Researcher: The target is an EthD domain-containing protein from Alphaproteobacteria: MIRLTVIYNVPANAAAFDAHYRDVHCPLVDKMPKVQGFSFSRGAVTSSDAAKPVHLVAYLDYASMADLEASLNSEAGKAAVADVANFADGGVTILTAEI

The starting binder is a nanobody, numbered sequentially rather than by an antibody scheme: QVQLVETGGGLVQPGGSLRLSCTASGFRIFYAGMNWVRQAPGKGLEWLSSIEALTTDTLYADSVKGRFTISRDNAKNTLYLQMNSLQPDDTAVYFCAKQELGAKRGEYDYWGQGTQVTVSS

Predicted starting complex, target first:
């Protein structure tokens, strides 16, 4: 199984981030094909690295790297990726790992 | 250390073709928006093309649409620009530029040193 992890740093406006993420971004992610699980952090995120505070962590699980790539390159996937610029002004770290 | 190194520039006749390469180190290009930008002599920076982070979605400036093709090879960690039907107005230094996912267009965090393309008879 492949896990896509998306780490969002603290944005300029946390309330605006949260509203957009829940009302706009999550519905886009829900349309993505081949996703076996989608979840994200609730409440504060604590980190050992105070220099880059984290606001939200999201996880998308796929059966394979091929499914991950196909999902991201779908119409829905491209829309979800493009939407990140609308709310994630604090920066984003992306990890892909086998689990 | 993030580094971007452009190669493949040179002298070409009008109507000719060149393929530019940008080899990245210190990060995987799959995770970043990758861009080609040029600067003609005495001019400002002109954005040419982008390939999105995580996807194969591409964008082109009207000035190069149909003539230039952006691509990447994730295994070689290399971005490409295929340039066809080159004209003297395409003479410039060509840069690749890295953009974080979620950054606005024009917000680049790393640049290469550039490669010179000269279109002349």
């Amino acid at each position: 199984m492949i896990r896509l992890t998306v780490i969002y740093n603290v944005p300029a406006n946390a309330a605006a981030f949260d509203a957009h993420y829940r009302d706009v971004h999550c519905p886009l992610v829900d349309k993505m094909p081949k996703v076996q699980g989608f979840s994200f952090s609730r409440g504060a995120v604590t980190s050992s690295d105070a220099a880059k505070p984290v606001h939200l962590v999201a996880y998308l699980d796929y059966a394979s790297m091929a499914d991950l790539e196909a999902s991201l390159n779908s119409e829905a996937g491209k829309a979800a990726v493009a939407d990140v610029a609308n709310f994630a002004d604090g920066g984003v770290t992306i990890l892909t790992a086998e689990i | 250390q993030v580094q971007l190194v452009e190669t493949g520039g040179g002298l070409v006749q009008p109507g000719g073709s060149l393929r530019l390469s940008c080899t990245a180190s210190g990060f995987r290009i799959f995770y970043a928006g990758m861009n080609w930008v040029r600067q003609a002599p005495g001019k400002g920076l002109e954005w040419l093309s982008s390939i999105e982070a995580l996807t194969t979605d591409t964008l082109y400036a009207d000035s190069v649409k149909g003539r230039f093709t952006i691509s990447r090879d994730n295994a070689k960690n290399t971005l490409y620009l295929q340039m066809n039907s080159l004209q003297p107005d395409d003479t410039a230094v060509y840069f690749c530029a890295k953009q974080e996912l979620g950054a606005k267009r024009g917000e680049y965090d790393y640049w290469g040193q550039g490669t010179q393309v000269t279109v002349s008879s």

Modeller: All structures and binding outcomes here are computed predictions, not laboratory measurements.

Researcher: The first design makes I29→V in the binder's CDR1, where isoleucine has no lasting contact with the target. What happens?

Modeller: It ranks about the same, so the starting sequence remains the template, the best design so far, on which each new one is built. Valine makes no lasting contact either, which probably explains why losing a methyl group matters little.

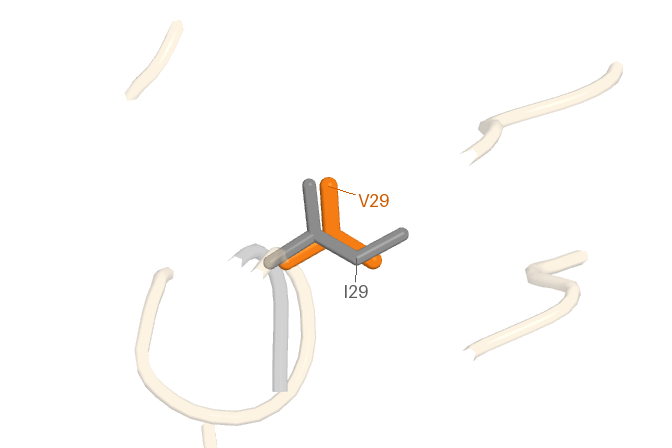
The binder's I29→V, with the old side chain gray and the new one orange; target residues, blue in close-ups, are too distant to appear here. Only one of the repeated predictions is pictured each time, with dashes for its possible hydrogen bonds; the text follows the consensus of the predictions, so the two can differ.

Researcher: What about Y31→L with A53→F? Binder Y31 lies against target I94 and T96 and hydrogen-bonds to T96, while binder A53 grazes target V81.

Modeller: The predicted effect is strongly negative, and the template stays. No reliable binding pose emerges. Leucine lacks tyrosine's hydrogen-bonding hydroxyl, and phenylalanine may crowd the space around V81, but either mutation could be responsible.

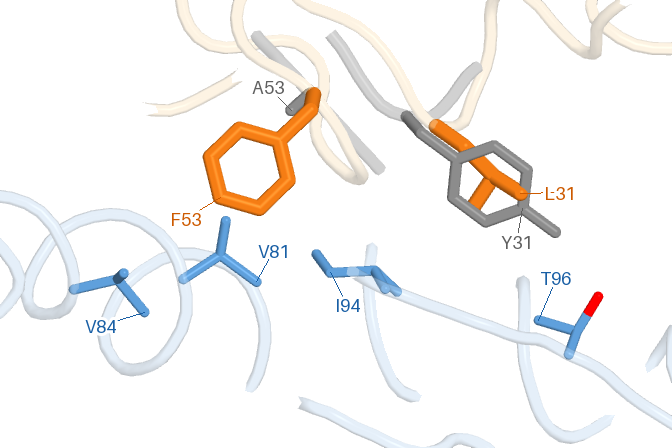
Y31→L and A53→F beside target V81, V84, I94 and T96.

Researcher: In CDR2, D57 rests against target K78. How does D57→P fare?

Modeller: It ranks far worse and is dropped. The binder can no longer be placed with confidence. Proline removes a negative charge beside the lysine and restricts the backbone, and both changes may contribute.

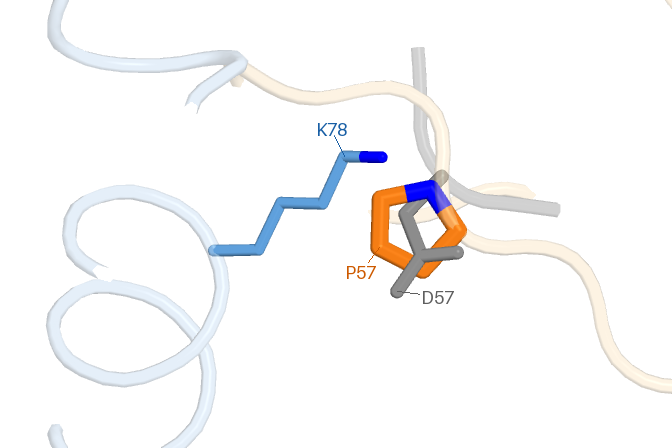
D57→P beside target K78.

Researcher: F30 in CDR1 sits against target M65. What does F30→M do?

Modeller: This mutation is predicted to be harmful, so phenylalanine stays. Methionine only brushes target L68, E69 and L72. A thin, flexible chain probably covers this largely hydrophobic patch less well than an aromatic ring.

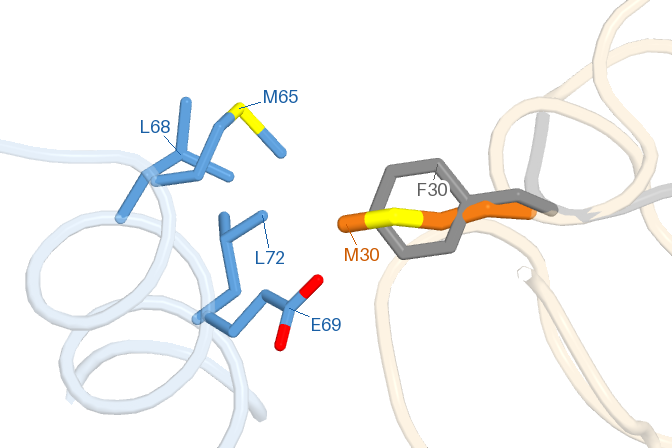
F30→M with target M65, L68, E69 and L72.

Researcher: Suppose that same ring beside target M65 changes by F30→W, together with R105→P at a CDR3 position with no persistent target contact.

Modeller: That design ranks better and becomes the template, carrying both mutations forward. W30 keeps the contact with M65 and extends onto target L68 and L72, while P105 stays off the interface. The larger ring plausibly buries more hydrophobic surface, though proline could help by shaping CDR3. Neither mutation appears alone, so the credit cannot be assigned.

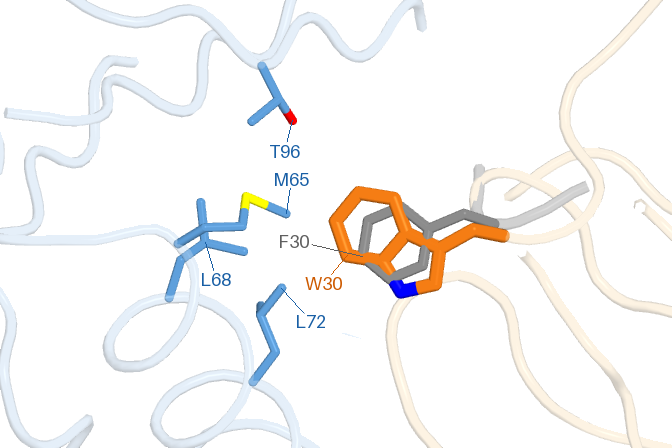
F30→W with target M65, L68, L72 and T96.

Researcher: Binder T55 nestles among target L72, K78 and V81, and binder D57 also meets K78. What comes of T55→Y with D57→Y?

Modeller: The pair ranks far worse than the template and is set aside. There is no dependable pose to inspect. Tyrosine may be too large for threonine's niche, and the aspartate's charge disappears at the same time.

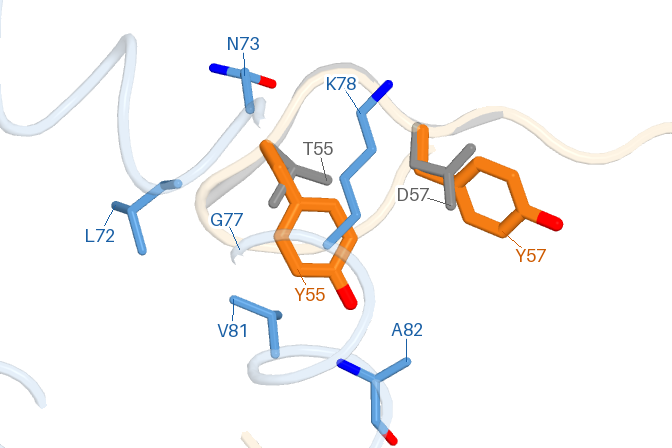
T55→Y and D57→Y laid onto the template's pose, with target L72, N73, G77, K78, V81 and A82.

Researcher: And D57→K alone, reversing the charge of the side chain that touches target K78?

Modeller: The predicted effect is negative, so aspartate remains. The new lysine still lies against K78, and elsewhere binder K104 gains a hydrogen bond to the backbone of target A85. Repulsion between the neighbouring lysines is a likely cost. A preference for negative charge here would also fit the proline and tyrosine designs.

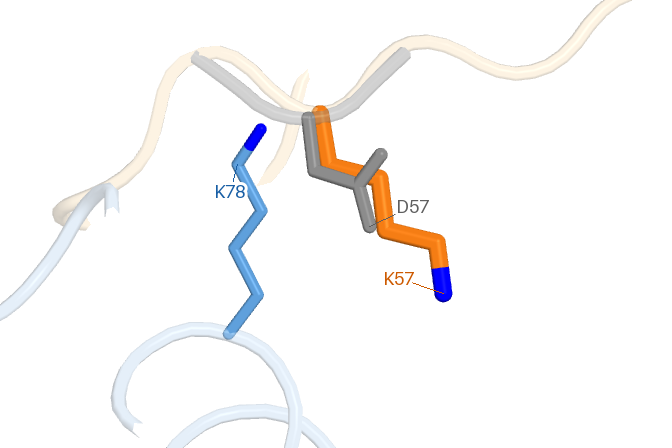
D57→K next to target K78.

Researcher: L101 in CDR3 contacts target V84 and I94. How does L101→F compare?

Modeller: It is predicted to be harmless, ranking about level with the template, which keeps leucine. Phenylalanine retains both contacts and also reaches target V81 and V92. This patch seems to accept either hydrophobic side chain, and the contacts do not explain why the wider reach brings no gain.

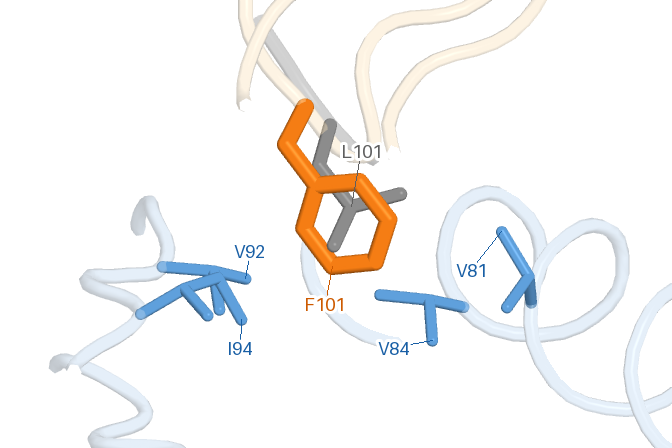
L101→F among target V81, V84, V92 and I94.

Researcher: L54 in CDR2 also leans on target I94. What is the effect of L54→N?

Modeller: Strongly negative in the prediction, and leucine is retained. The design has no trustworthy pose. Asparagine is close to leucine in size but polar, so it would probably shed water against this hydrophobic surface without finding replacement hydrogen bonds.

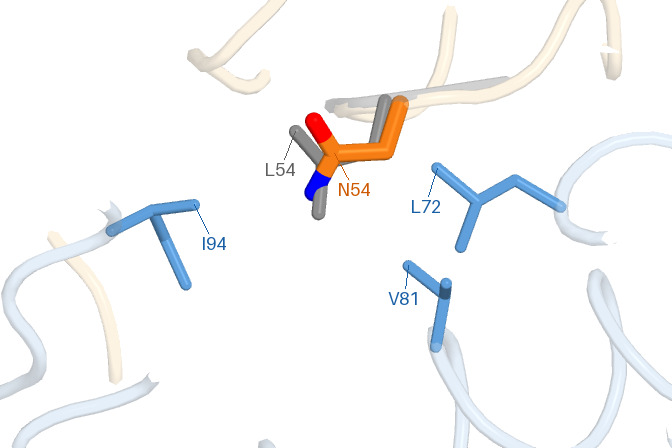
L54→N laid onto the template's pose, with target L72, V81 and I94.

Researcher: What if L54→V is combined with D57→L, changing the residues that touch target I94 and K78, respectively?

Modeller: Together they are predicted to be very harmful, and neither is kept. The binder's placement is again uncertain. Valine is hydrophobic but may be too short to reach I94. However, other replacements of D57 rank worse by themselves, so valine cannot be singled out.

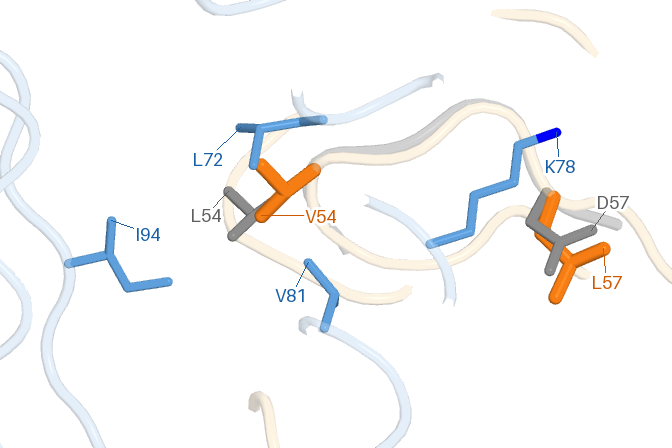
L54→V and D57→L with target L72, K78, V81 and I94.

Researcher: Q99 in CDR3 has no consistent contact with the target. What happens with Q99→R?

Modeller: The predicted effect is positive, and R99 joins the template. Arginine just grazes target A85, while binder E52 now settles against target V81. So light a touch hardly explains the gain. An indirect effect on how the binder's loops sit is possible.

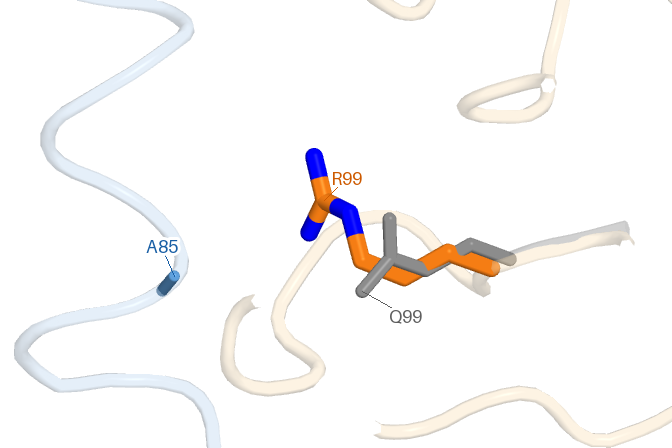
Q99→R near target A85.

Researcher: T56 in CDR2 hydrogen-bonds with target N73, including through the backbone. How does T56→P do?

Modeller: It ranks far worse, so threonine stays. Proline touches target N73 and K78, but the hydrogen bonding is gone. It has neither a backbone NH nor a hydroxyl, and simple packing apparently cannot replace those polar interactions.

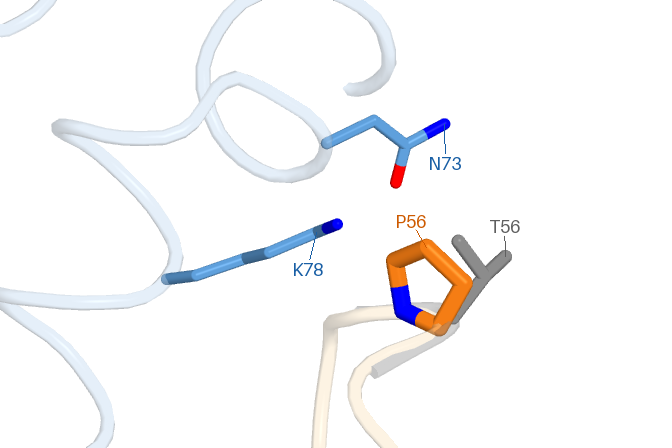
T56→P with target N73 and K78.

Researcher: Binder E52 currently rests on target V81. What about E52→Q?

Modeller: This mutation is predicted to be helpful and enters the template. Glutamine preserves the V81 contact and adds a hydrogen bond to the backbone of target K78. Its amide can donate to a backbone carbonyl, which a charged glutamate cannot. Removing a charge beside hydrophobic V81 may help too.

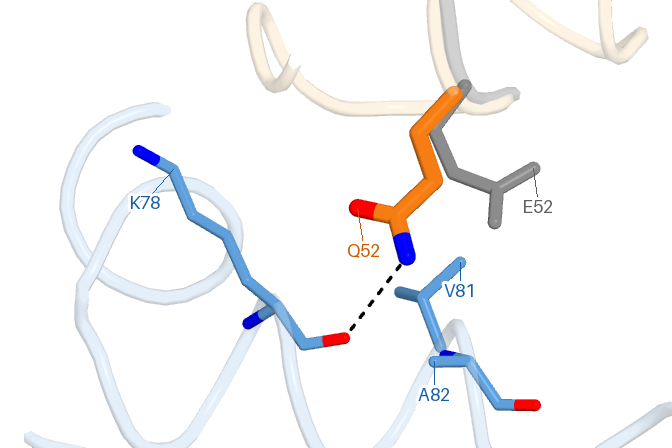
E52→Q with target K78, V81 and A82.

Researcher: Consider Y31→T with T55→Q. The tyrosine contacts target I94 and hydrogen-bonds to T96, and the threonine at 55 meets target L72, K78 and V81.

Modeller: The design ranks far worse, leaving the template unchanged. T31 loses stable contact with the target. Q55 hydrogen-bonds to the backbone of target L72 and lies against N73, K78 and V81. Elsewhere, binder W30 trades target L72 for T96, and binder Q52 loses its hydrogen bond and its V81 contact. Binder D57 gains a salt bridge to K78, and binder E100 a hydrogen bond to the backbone of target V92. The interface seems to shift, with the new bonds failing to repay the losses, though each mutation's share is unclear.

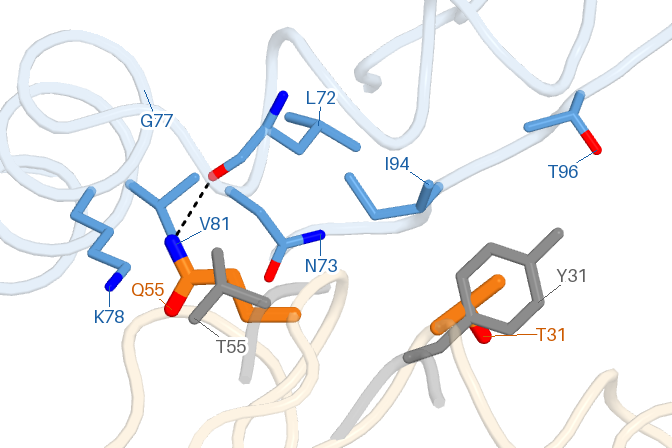
Y31→T and T55→Q with target L72, N73, G77, K78, V81, I94 and T96.

Researcher: In CDR3, R99 brushes target A85, and G102 skims target V84, A85, A88, D89 and V92. What do R99→V and G102→W do together?

Modeller: Their predicted effect is negative, and neither carries forward. V99 has no lasting target contact, W102 presses against target A88, G91 and V92, and binder D57 forms a salt bridge with target K78. Losing the helpful arginine could account for the decline, or the loop may need glycine's small size and flexibility.

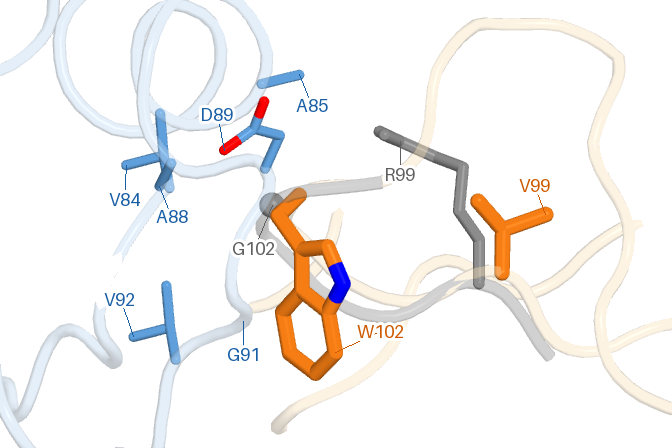
R99→V and G102→W with target V84, A85, A88, D89, G91 and V92.

Researcher: In the current template, K104 hydrogen-bonds to the backbone of target A85. How does K104→Y rank?

Modeller: Worse, so lysine is kept. Tyrosine makes only glancing contact with A85, without the hydrogen bond. Lysine's flexible chain probably brings a donor to that carbonyl, near the end of a helix, more easily than a rigid ring can.

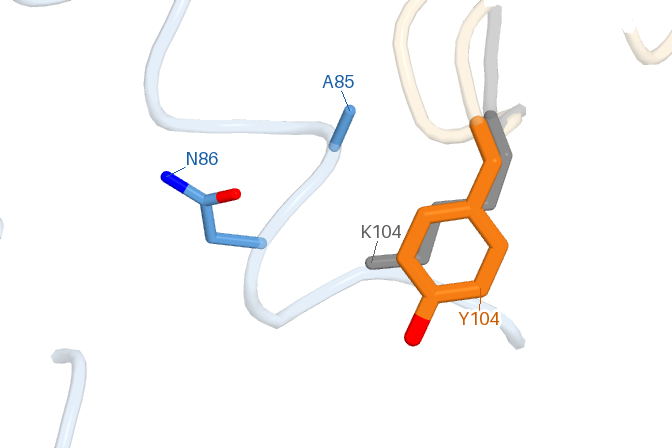
K104→Y near target A85 and N86.

Researcher: And Y31→W, replacing the tyrosine that lies on target I94 and hydrogen-bonds to T96?

Modeller: It is predicted to be very harmful and is not adopted. Tryptophan contacts both strand residues, but the hydrogen bond disappears. Along with the paired designs containing leucine or threonine here, this suggests that the site favors tyrosine's particular combination of ring and hydroxyl.

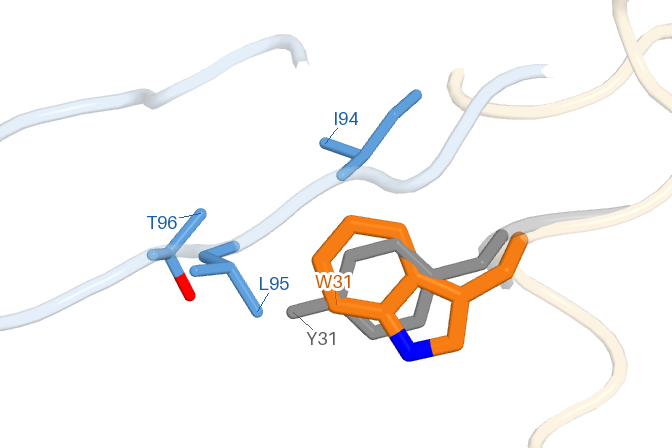
Y31→W with target I94, L95 and T96.

Researcher: Which design is best overall?

Modeller: The one carrying F30→W, E52→Q, Q99→R and R105→P. It ranks far better than the start, and its interface is predicted with confidence. Its sequence is: QVQLVETGGGLVQPGGSLRLSCTASGFRIWYAGMNWVRQAPGKGLEWLSSIQALTTDTLYADSVKGRFTISRDNAKNTLYLQMNSLQPDDTAVYFCAKRELGAKPGEYDYWGQGTQVTVSS

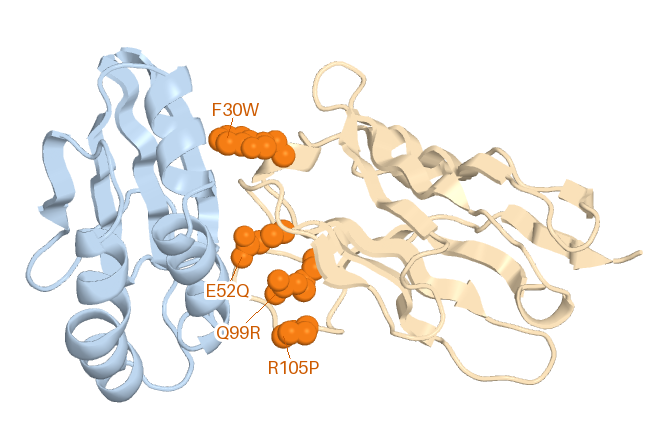
The final complex, with the target pale blue, the binder pale orange and side chains that differ from the start as orange spheres.

Researcher: What does this target want from a binder?

Modeller: The predictions favor hydrophobic coverage of its helices and adjoining strand, supported by well-placed hydrogen bonds. In CDR1, that means a large aromatic at 30 against target L68 and L72, and tyrosine at 31 for target I94 and T96.

In CDR2, they favor a neutral donor at 52 for the backbone of target K78, and leucine at 54 over target V81 and I94. Position 55 probably needs a compact residue, 56 a threonine that bonds with target N73, and 57 an aspartate beside K78.

In CDR3, they favor arginine at 99, leucine or phenylalanine at 101 over target V84 and I94, and lysine at 104 for the backbone of target A85.

The predictions argue against proline at 56 or 57, a positive charge at 57, a polar residue at 54 and replacing Y31. Bulk at 55 or 102 is also suspect, though it appears only in paired mutations. Added contacts alone do not ensure a better ranking, especially when existing hydrogen bonds are lost.